# Editing a minibinder against a diguanylate cyclase

The target was a diguanylate cyclase from unclassified Gemmatimonadota, possibly a single domain of it: MTRSRCIYLDIDHFKQYNDKNGHAEGDAVLVKMARFLMRHVRAEEAVVRVGDDEFLVVLCNSDEDQTEHVVARLSAAAPTSAPVPFSMGWAARRNGETFENTVVRADHQLLAVRVDERRDLQKRRKKARPR

The starting design was a 94-residue minibinder: GESFSEFILSILELIQNVPISDEEFLEGLRRIGDFQSQGPPEDVTLEELRELAEKLRSSFESLRASGELSEAKDILFTILMKVVRSKAARLASQ

Co-folded model of the target and the binder:
Amino acid sequence: MTRSRCIYLDIDHFKQYNDKNGHAEGDAVLVKMARFLMRHVRAEEAVVRVGDDEFLVVLCNSDEDQTEHVVARLSAAAPTSAPVPFSMGWAARRNGETFENTVVRADHQLLAVRVDERRDLQKRRKKARPR
Amino acid sequence: GESFSEFILSILELIQNVPISDEEFLEGLRRIGDFQSQGPPEDVTLEELRELAEKLRSSFESLRASGELSEAKDILFTILMKVVRSKAARLASQ
Repeated sequence: MTRSRCIYLDIDHFKQYNDKNGHAEGDAVLVKMARFLMRHVRAEEAVVRVGDDEFLVVLCNSDEDQTEHVVARLSAAAPTSAPVPFSMGWAARRNGETFENTVVRADHQLLAVRVDERRDLQKRRKKARPR
Repeated sequence: GESFSEFILSILELIQNVPISDEEFLEGLRRIGDFQSQGPPEDVTLEELRELAEKLRSSFESLRASGELSEAKDILFTILMKVVRSKAARLASQ
């Protein structure tokens, strides 16, 4: 294992979703998010939930181009396949750096990823009823 | 099924191997991912989580001080610690 990289992700407005829908519905979103991520990474890459609404994708033996391709693939698939909007950033582990610090650097580079309104579970509960 | 404490300790045992192989490292990552994708398997107390976190922290610092903290072990410790702390924060907020 010569170069490890991570993609750090968090779900946009997840506390707000839980506040409106309850923790059971929030847990269902987390499962759907994990499955979305796992479908778009290789078998040699791992998806791990590391917080209430935080995920890591760990890429082993990947170079910068390969990592950017994974980020691009997730961004391209998200509008039609992700359960909720999320943000992601990535970083490569530096010599002598703890992996915790690598994750912090990825977190500092978060960019929002949009999801189509039809698929966004945050929007379904907000549809107005016909009057 | 495997309890949360048994799961964490099984990964900690993997980390104690010197050296850890690429296959063992990838297996550890996959097990963590699989365990979390199933939802919470069993209740664990805040006291147990704090004990697990301290055990992880102590083991990490020991390996780091001795120069035996490989990149693979660093990654696994970091992920395990985040998993334990996240669960503790969730329980504390109930």

The site combined hydrophobic strand residues of the target, including Ala46, Val48 and Val58, with surrounding loops and a helix bearing Phe99. From binder helix 2, Phe25, Leu26 and Leu29 covered the area around target Glu44, Ala46, Val58 and Cys60, while Gln36 hydrogen-bonded to the backbone of target Arg49. Binder helix 4 supplied Glu71 and Asp74 near target Arg93, followed by Ile75, Thr78, Ile79 and Lys82 across target Phe99, Val48 and Val50.

All structures and binding changes here were computed, and none was observed experimentally. Each candidate was built on the best design so far, called the reference, and compared with it.

## Candidate 1

Asp74→Asn + Lys82→Ala produced far weaker predicted binding. Binder Asp74 had formed a salt bridge with target Arg93 and a hydrogen bond to the target's Phe99 backbone, while binder Lys82 had lain against target Val50 and Val103. The candidate could not be placed reliably. Losing either the carboxylate or the lysine's long aliphatic stem might have been responsible.

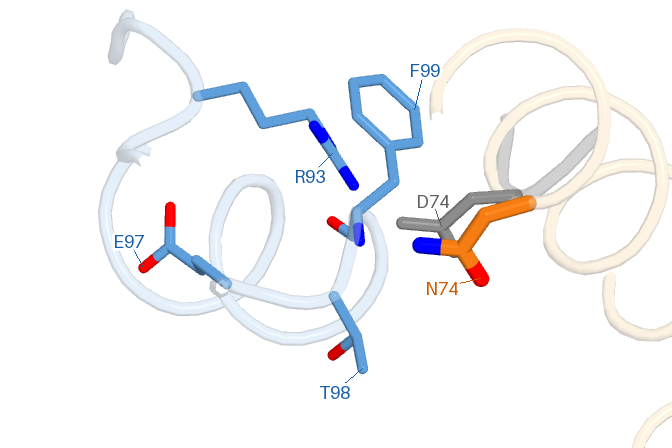
Asp74→Asn is laid onto the earlier pose, with the old side chain gray, the new one orange and target Arg93, Glu97, Thr98 and Phe99 blue. Here and below, any dashes link polar atoms that lie close in one sampled model; the text counts only contacts that most of the models share.

## Candidate 2

Once Arg30→Trp + Arg90→Ile was introduced, the modelled interaction weakened. Binder Arg30 had only grazed target Ala43, and binder Arg90 had sat near the like charge of target Arg49. Neither hydrophobic replacement found a lasting partner, so any relief of repulsion was apparently outweighed, despite some new packing on target Thr98 and Phe99.

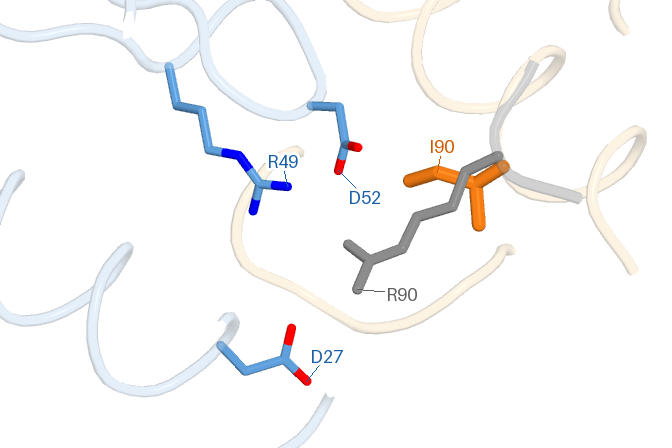
Arg90→Ile is shown with target Asp27, Arg49 and Asp52.

## Candidate 3

With Phe25→Tyr + Val83→Thr, predicted binding got much worse. The tyrosine kept the phenylalanine's contacts with target Met1 and Cys60, and binder position 83 stayed at the fringe, near target Arg49. Both edits added a hydroxyl, which can be costly to bury, but the contacts did not explain so large a loss.

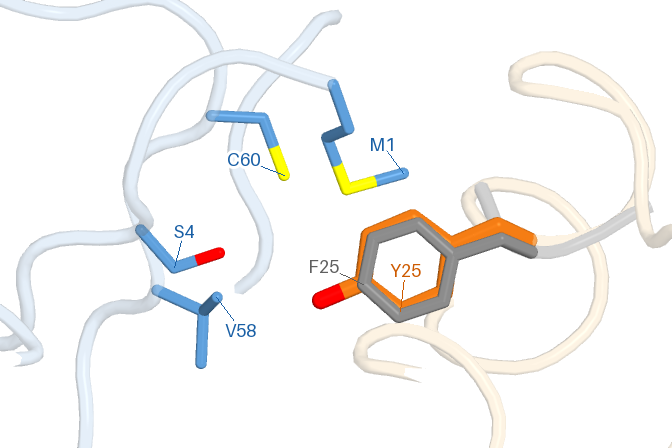
Phe25→Tyr is shown with target Met1, Ser4, Val58 and Cys60.

## Candidate 4

The computed effect of Ile75→Glu on binding was unfavorable. The isoleucine had rested against target Phe99. The binder now adopted a different pose, with the glutamate touching target Met38 and forming a salt bridge with target Arg35. A charge was probably poorly tolerated against the aromatic ring in the original arrangement.

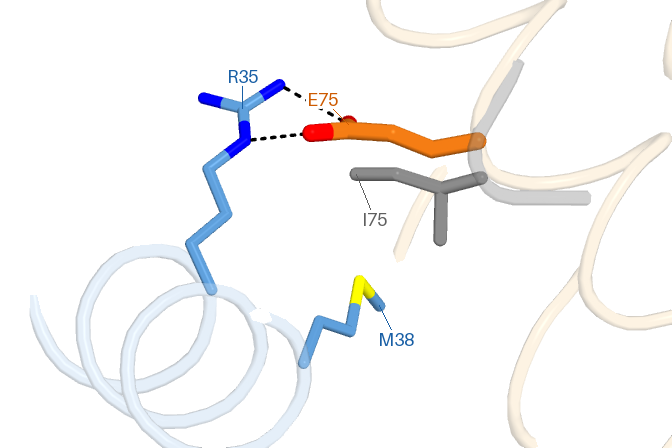
Ile75→Glu is shown with target Arg35 and Met38, the old binder laid onto the new pose.

## Candidate 5

Predicted binding with Glu71→Asp + Asp74→Leu worsened sharply. Binder Glu71 had hydrogen-bonded to the side chain and backbone of target Ser4. In a shifted pose, the shorter aspartate paired with target Arg93 instead, while the leucine kept none of Asp74's interactions. Disrupting this polar network probably caused the loss, though the edits' shares could not be separated.

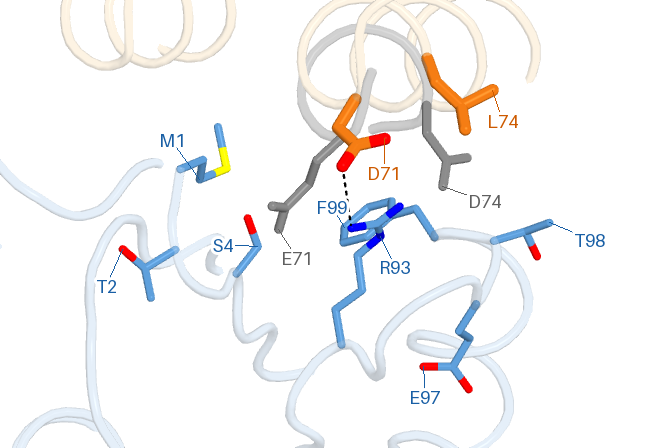
Glu71→Asp + Asp74→Leu is shown with target residues including Ser4, Arg93, Thr98 and Phe99.

## Candidate 6

For Leu91→Ala, the computed change in binding was negligible. Neither side chain, near the end of binder helix 4, engaged the target steadily, which probably explained the tolerance. The starting design remained the reference.

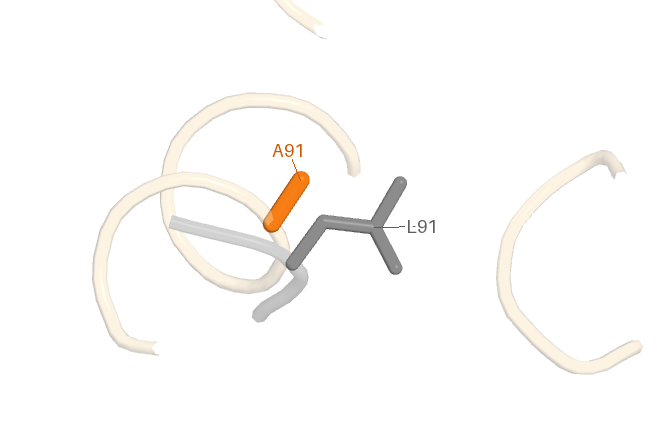
Leu91→Ala is shown with no target residue close enough to draw.

## Candidate 7

Leu26→Val + Ile75→Met produced weaker predicted binding. The shorter valine only brushed target Glu44, where the leucine had packed. The methionine retained target Phe99 and also reached target Ser4. Looser packing from helix 2 or the cost of ordering a flexible methionine could each have contributed.

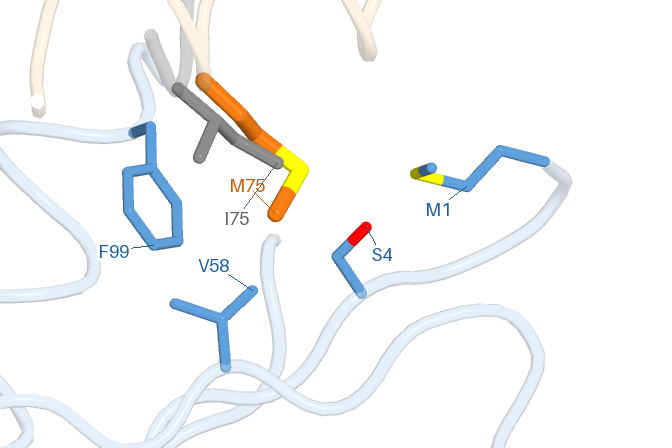
Ile75→Met is shown with target Met1, Ser4, Val58 and Phe99.

## Candidate 8

Once Glu71→Gly was introduced, the modelled interaction weakened. The hydrogen bonds to target Ser4 disappeared, along with packing against target Met1 and Arg93. This single edit suggested that the glutamate's contacts mattered, although glycine may also have destabilized helix 4.

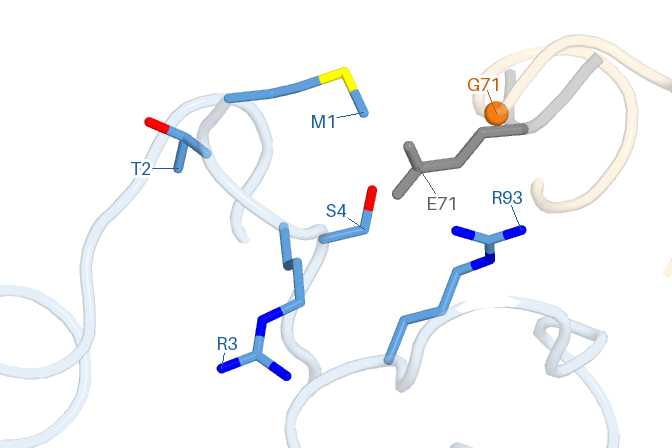
Glu71→Gly is shown with target Met1 through Ser4 and Arg93.

## Candidate 9

When it came to Asp22→Asn + Leu29→Glu, predicted binding got worse. The asparagine settled against target Met1 and gained a hydrogen bond to target Arg3. Binder Leu29 had spanned target Ala46 and Val58, but the glutamate kept only Ala46. Placing a charge on those hydrophobic strands plausibly cost more than the new bond returned.

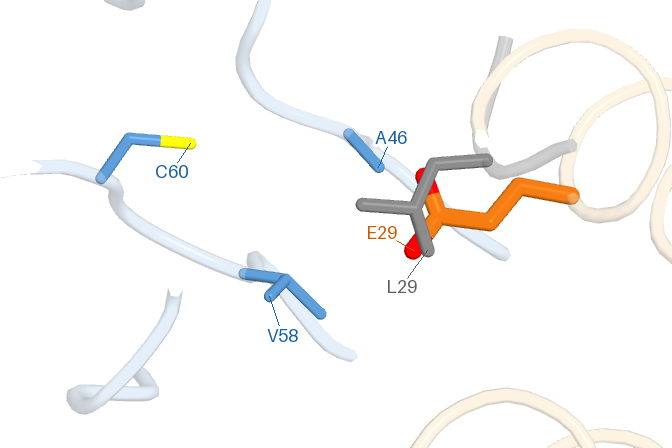
Leu29→Glu is shown with target Ala46, Val58 and Cys60.

## Candidate 10

The computed effect of Ser59→Glu on binding was favorable, and this candidate became the reference. Neither residue at this helix 3 position held a target contact, so the benefit looked indirect, perhaps through glutamate's greater helix propensity. Neighboring binder Phe60 now met target Thr98, and binder Gln36 traded its hydrogen bond to target Arg49 for packing against target Val50 and Gly51.

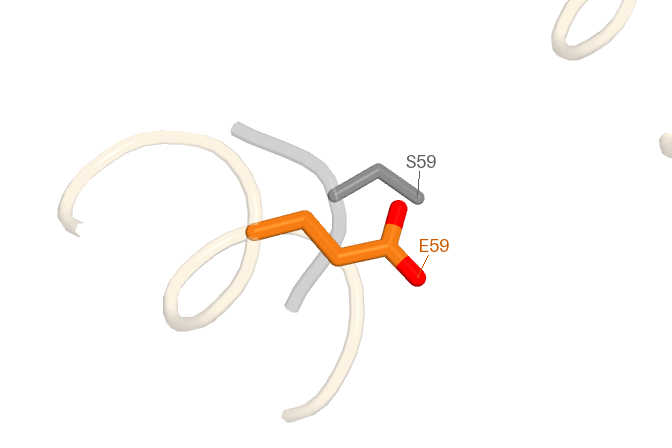
Ser59→Glu is shown with no target residue near enough to include.

## Candidate 11

Predicted binding with Glu71→Tyr worsened. The ring lay against target Ser4, Arg93 and Phe99, and the tyrosine hydrogen-bonded to target Thr102, but the bonds to Ser4 were gone. The packing recently gained by binder Gln36 and Phe60 also vanished. Aromatic bulk seemed a poor substitute for the glutamate's hydrogen-bonding geometry.

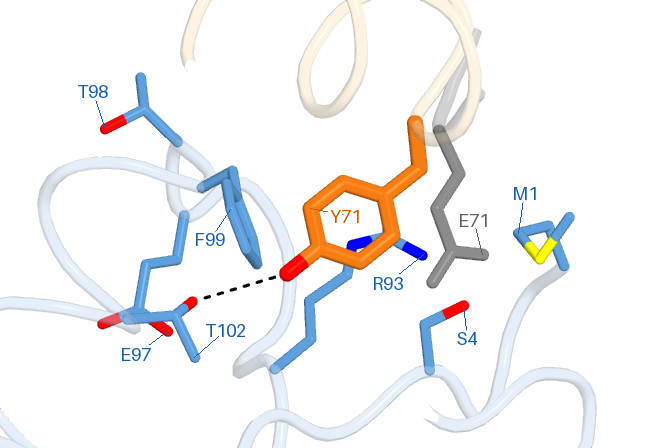
Glu71→Tyr is shown with target residues including Ser4, Arg93, Phe99 and Thr102.

## Candidate 12

For Phe25→Leu + Glu51→Lys, computed binding increased, and both edits were carried forward. The phenylalanine had touched target Met1, Val58 and Cys60, whereas the leucine kept only Cys60. However, binder Leu26 gained target Glu45 and Cys60, and binder Gln36 left target Val50 and Gly51 to recover its bond to the Arg49 backbone.

The smaller side chain may have let helix 2 seat better. Binder position 51, in helix 3, stayed off the interface, but a contribution from its charge reversal could not be excluded.

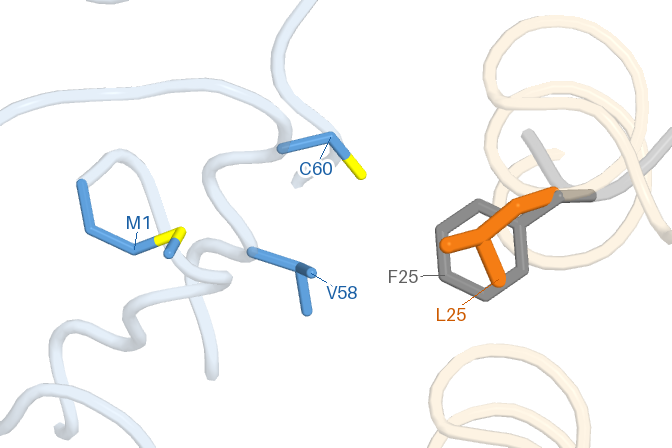
Phe25→Leu is shown with target Met1, Val58 and Cys60.

## Candidate 13

Thr45→Ile left predicted binding essentially unaltered and was not kept. This binder loop position had no stable target partner before or after. Changes elsewhere may have cancelled: binder Glu71 gained a salt bridge with target Arg93, for example, while binder Phe60 and Arg64 left target Thr98.

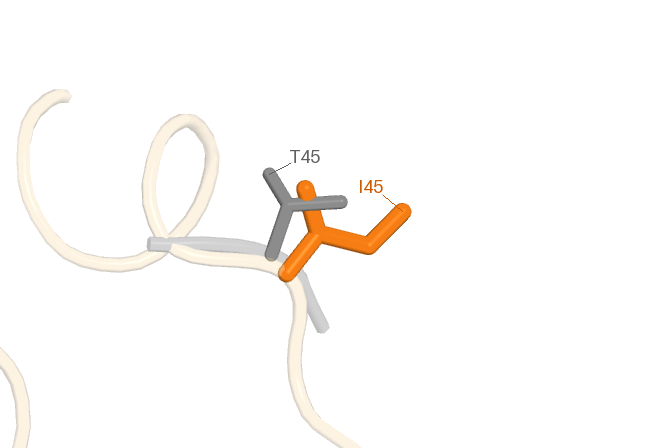
Thr45→Ile is shown with the old binder laid onto the new pose and no target residue nearby.

## Candidate 14

Once Asp22→Glu + Ile79→Met was introduced, the modelled interaction weakened. The glutamate gained a hydrogen bond to target Asn61. The methionine kept target Val48 and Leu56 but exchanged Phe99 for Val50, and binder Leu26 lost target Glu45 and Cys60. Either longer side chain could have disturbed the fit.

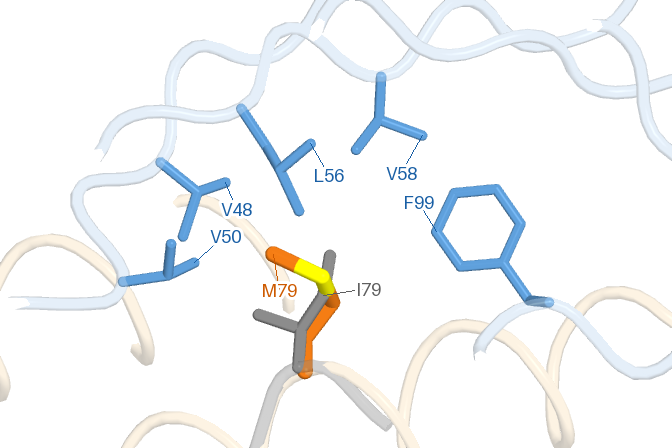
Ile79→Met is shown with target Val48, Val50, Leu56, Val58 and Phe99.

## Candidate 15

With Glu68→Arg + Lys82→Phe, predicted binding got far worse, and no dependable bound arrangement emerged. Binder Glu68, in a loop, had made no regular target contact, whereas binder Lys82 had leaned on target Val50. A rigid ring might have crowded that spot, but this pair alone could not distinguish crowding from an effect of the charge reversal.

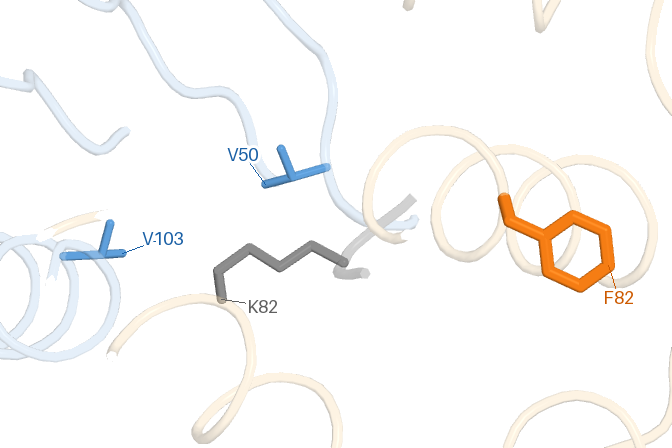
Lys82→Phe is laid onto the earlier pose beside target Val50 and Val103.

## Candidate 16

The computed effect of Glu48→Gln on binding was roughly neutral, and the reference stood. Neither the acid nor the amide engaged the target from helix 3, so this charge appeared dispensable.

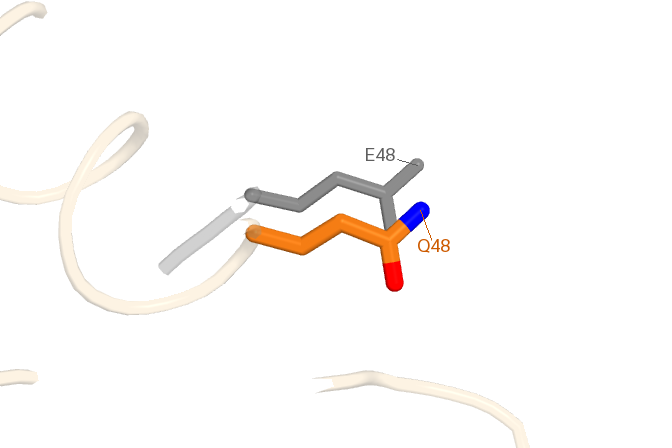
Glu48→Gln is shown with no target residue within drawing range.

## Candidate 17

Predicted binding with Lys55→Val held about level. This helix 3 position also lacked a persistent target contact in either form, consistent with its tolerating a quite different side chain. The edit was not retained.

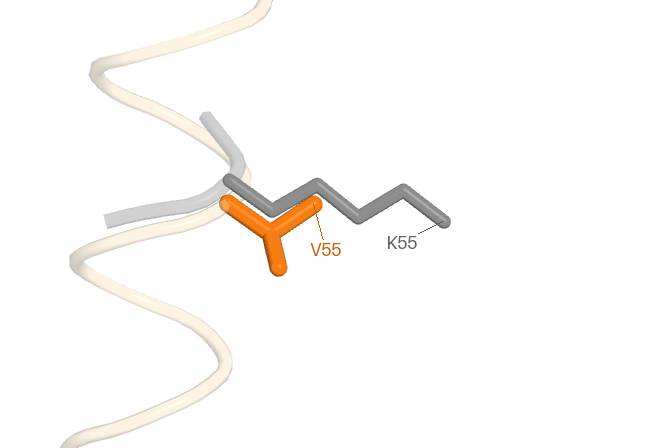
Lys55→Val is shown with no target residue close by.

## Candidate 18

For Ile79→Val, there was little computed change in binding, and the reference kept its isoleucine. The valine still met target Val48 but no longer reached target Leu56 or Phe99. A smaller branched hydrophobic residue was apparently enough here.

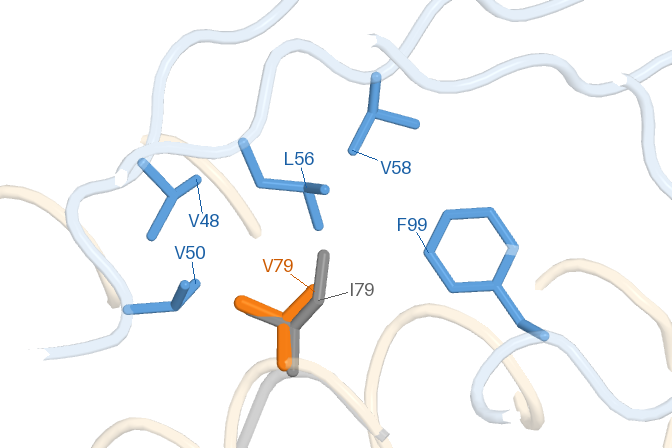
Ile79→Val is shown with target Val48, Val50, Leu56, Val58 and Phe99.

## Candidate 19

Lys55→Val + Glu68→Arg produced much weaker predicted binding. Neither position contacted the target consistently before or after, yet the pose shifted. Binder Gln36 lost a backbone hydrogen bond to target Arg49, and binder Phe60 and Arg64 came away from target Thr98.

Because Lys55→Val alone had been neutral, Glu68→Arg was the likely cause, and it may also have driven the loss in candidate 15. Repulsion from nearby target Arg3 was one possible explanation, though the contacts did not establish it.

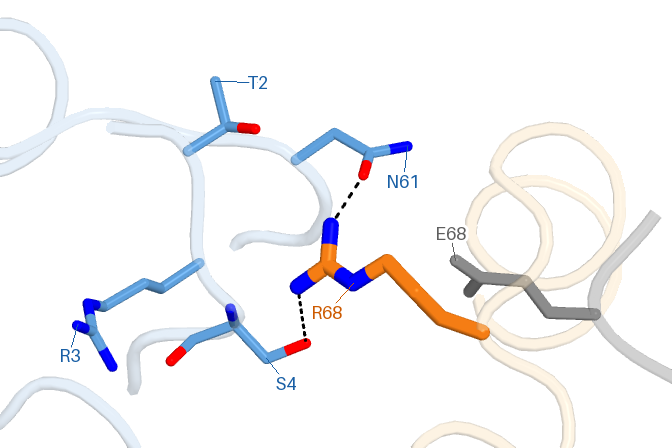
Glu68→Arg is shown with target Thr2, Arg3, Ser4 and Asn61, the old binder laid onto the new pose.

## The final design

The best design overall was candidate 12: GESFSEFILSILELIQNVPISDEELLEGLRRIGDFQSQGPPEDVTLEELRKLAEKLRSEFESLRASGELSEAKDILFTILMKVVRSKAARLASQ

It carried Phe25→Leu + Glu51→Lys + Ser59→Glu and was predicted to bind far better than the start, with a confidently modelled interface.

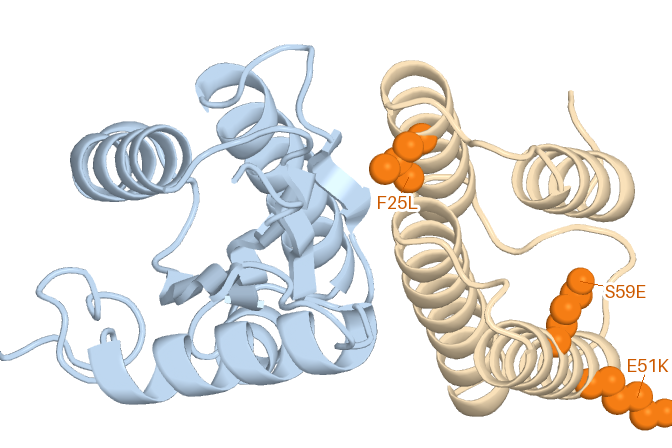
The final complex is shown with the target pale blue, the binder pale orange and the side chains changed from the start as orange spheres.

## What this target wanted from a binder

The predictions favored aliphatic side chains over the target's hydrophobic surface. On binder helix 2, leucines at 25, 26 and 29 covered target Glu44 through Ala46, Val58 and Cys60. On helix 4, Ile75 and Thr78 met target Phe99, while isoleucine or valine at 79 served against target Val48.

Around that core, they favored polar groups with the proper reach: binder Glu71 for target Ser4, and binder Asp74 for target Arg93 and the Phe99 backbone. The final model also paired binder Gln36 with target Arg49, binder Lys82 with target Val50, binder Arg90 with target Asp27, and binder Phe60 and Arg64 with target Thr98, though none of these was tested alone. Outside the direct contacts, glutamate was preferred to serine at binder position 59.

The predictions argued against an acid at binder position 75, glycine or tyrosine at 71, and most likely arginine at 68. On the weaker evidence of paired edits, they also discouraged an acid at 29, removing the charge at 74, and adding hydroxyls at 25 and 83.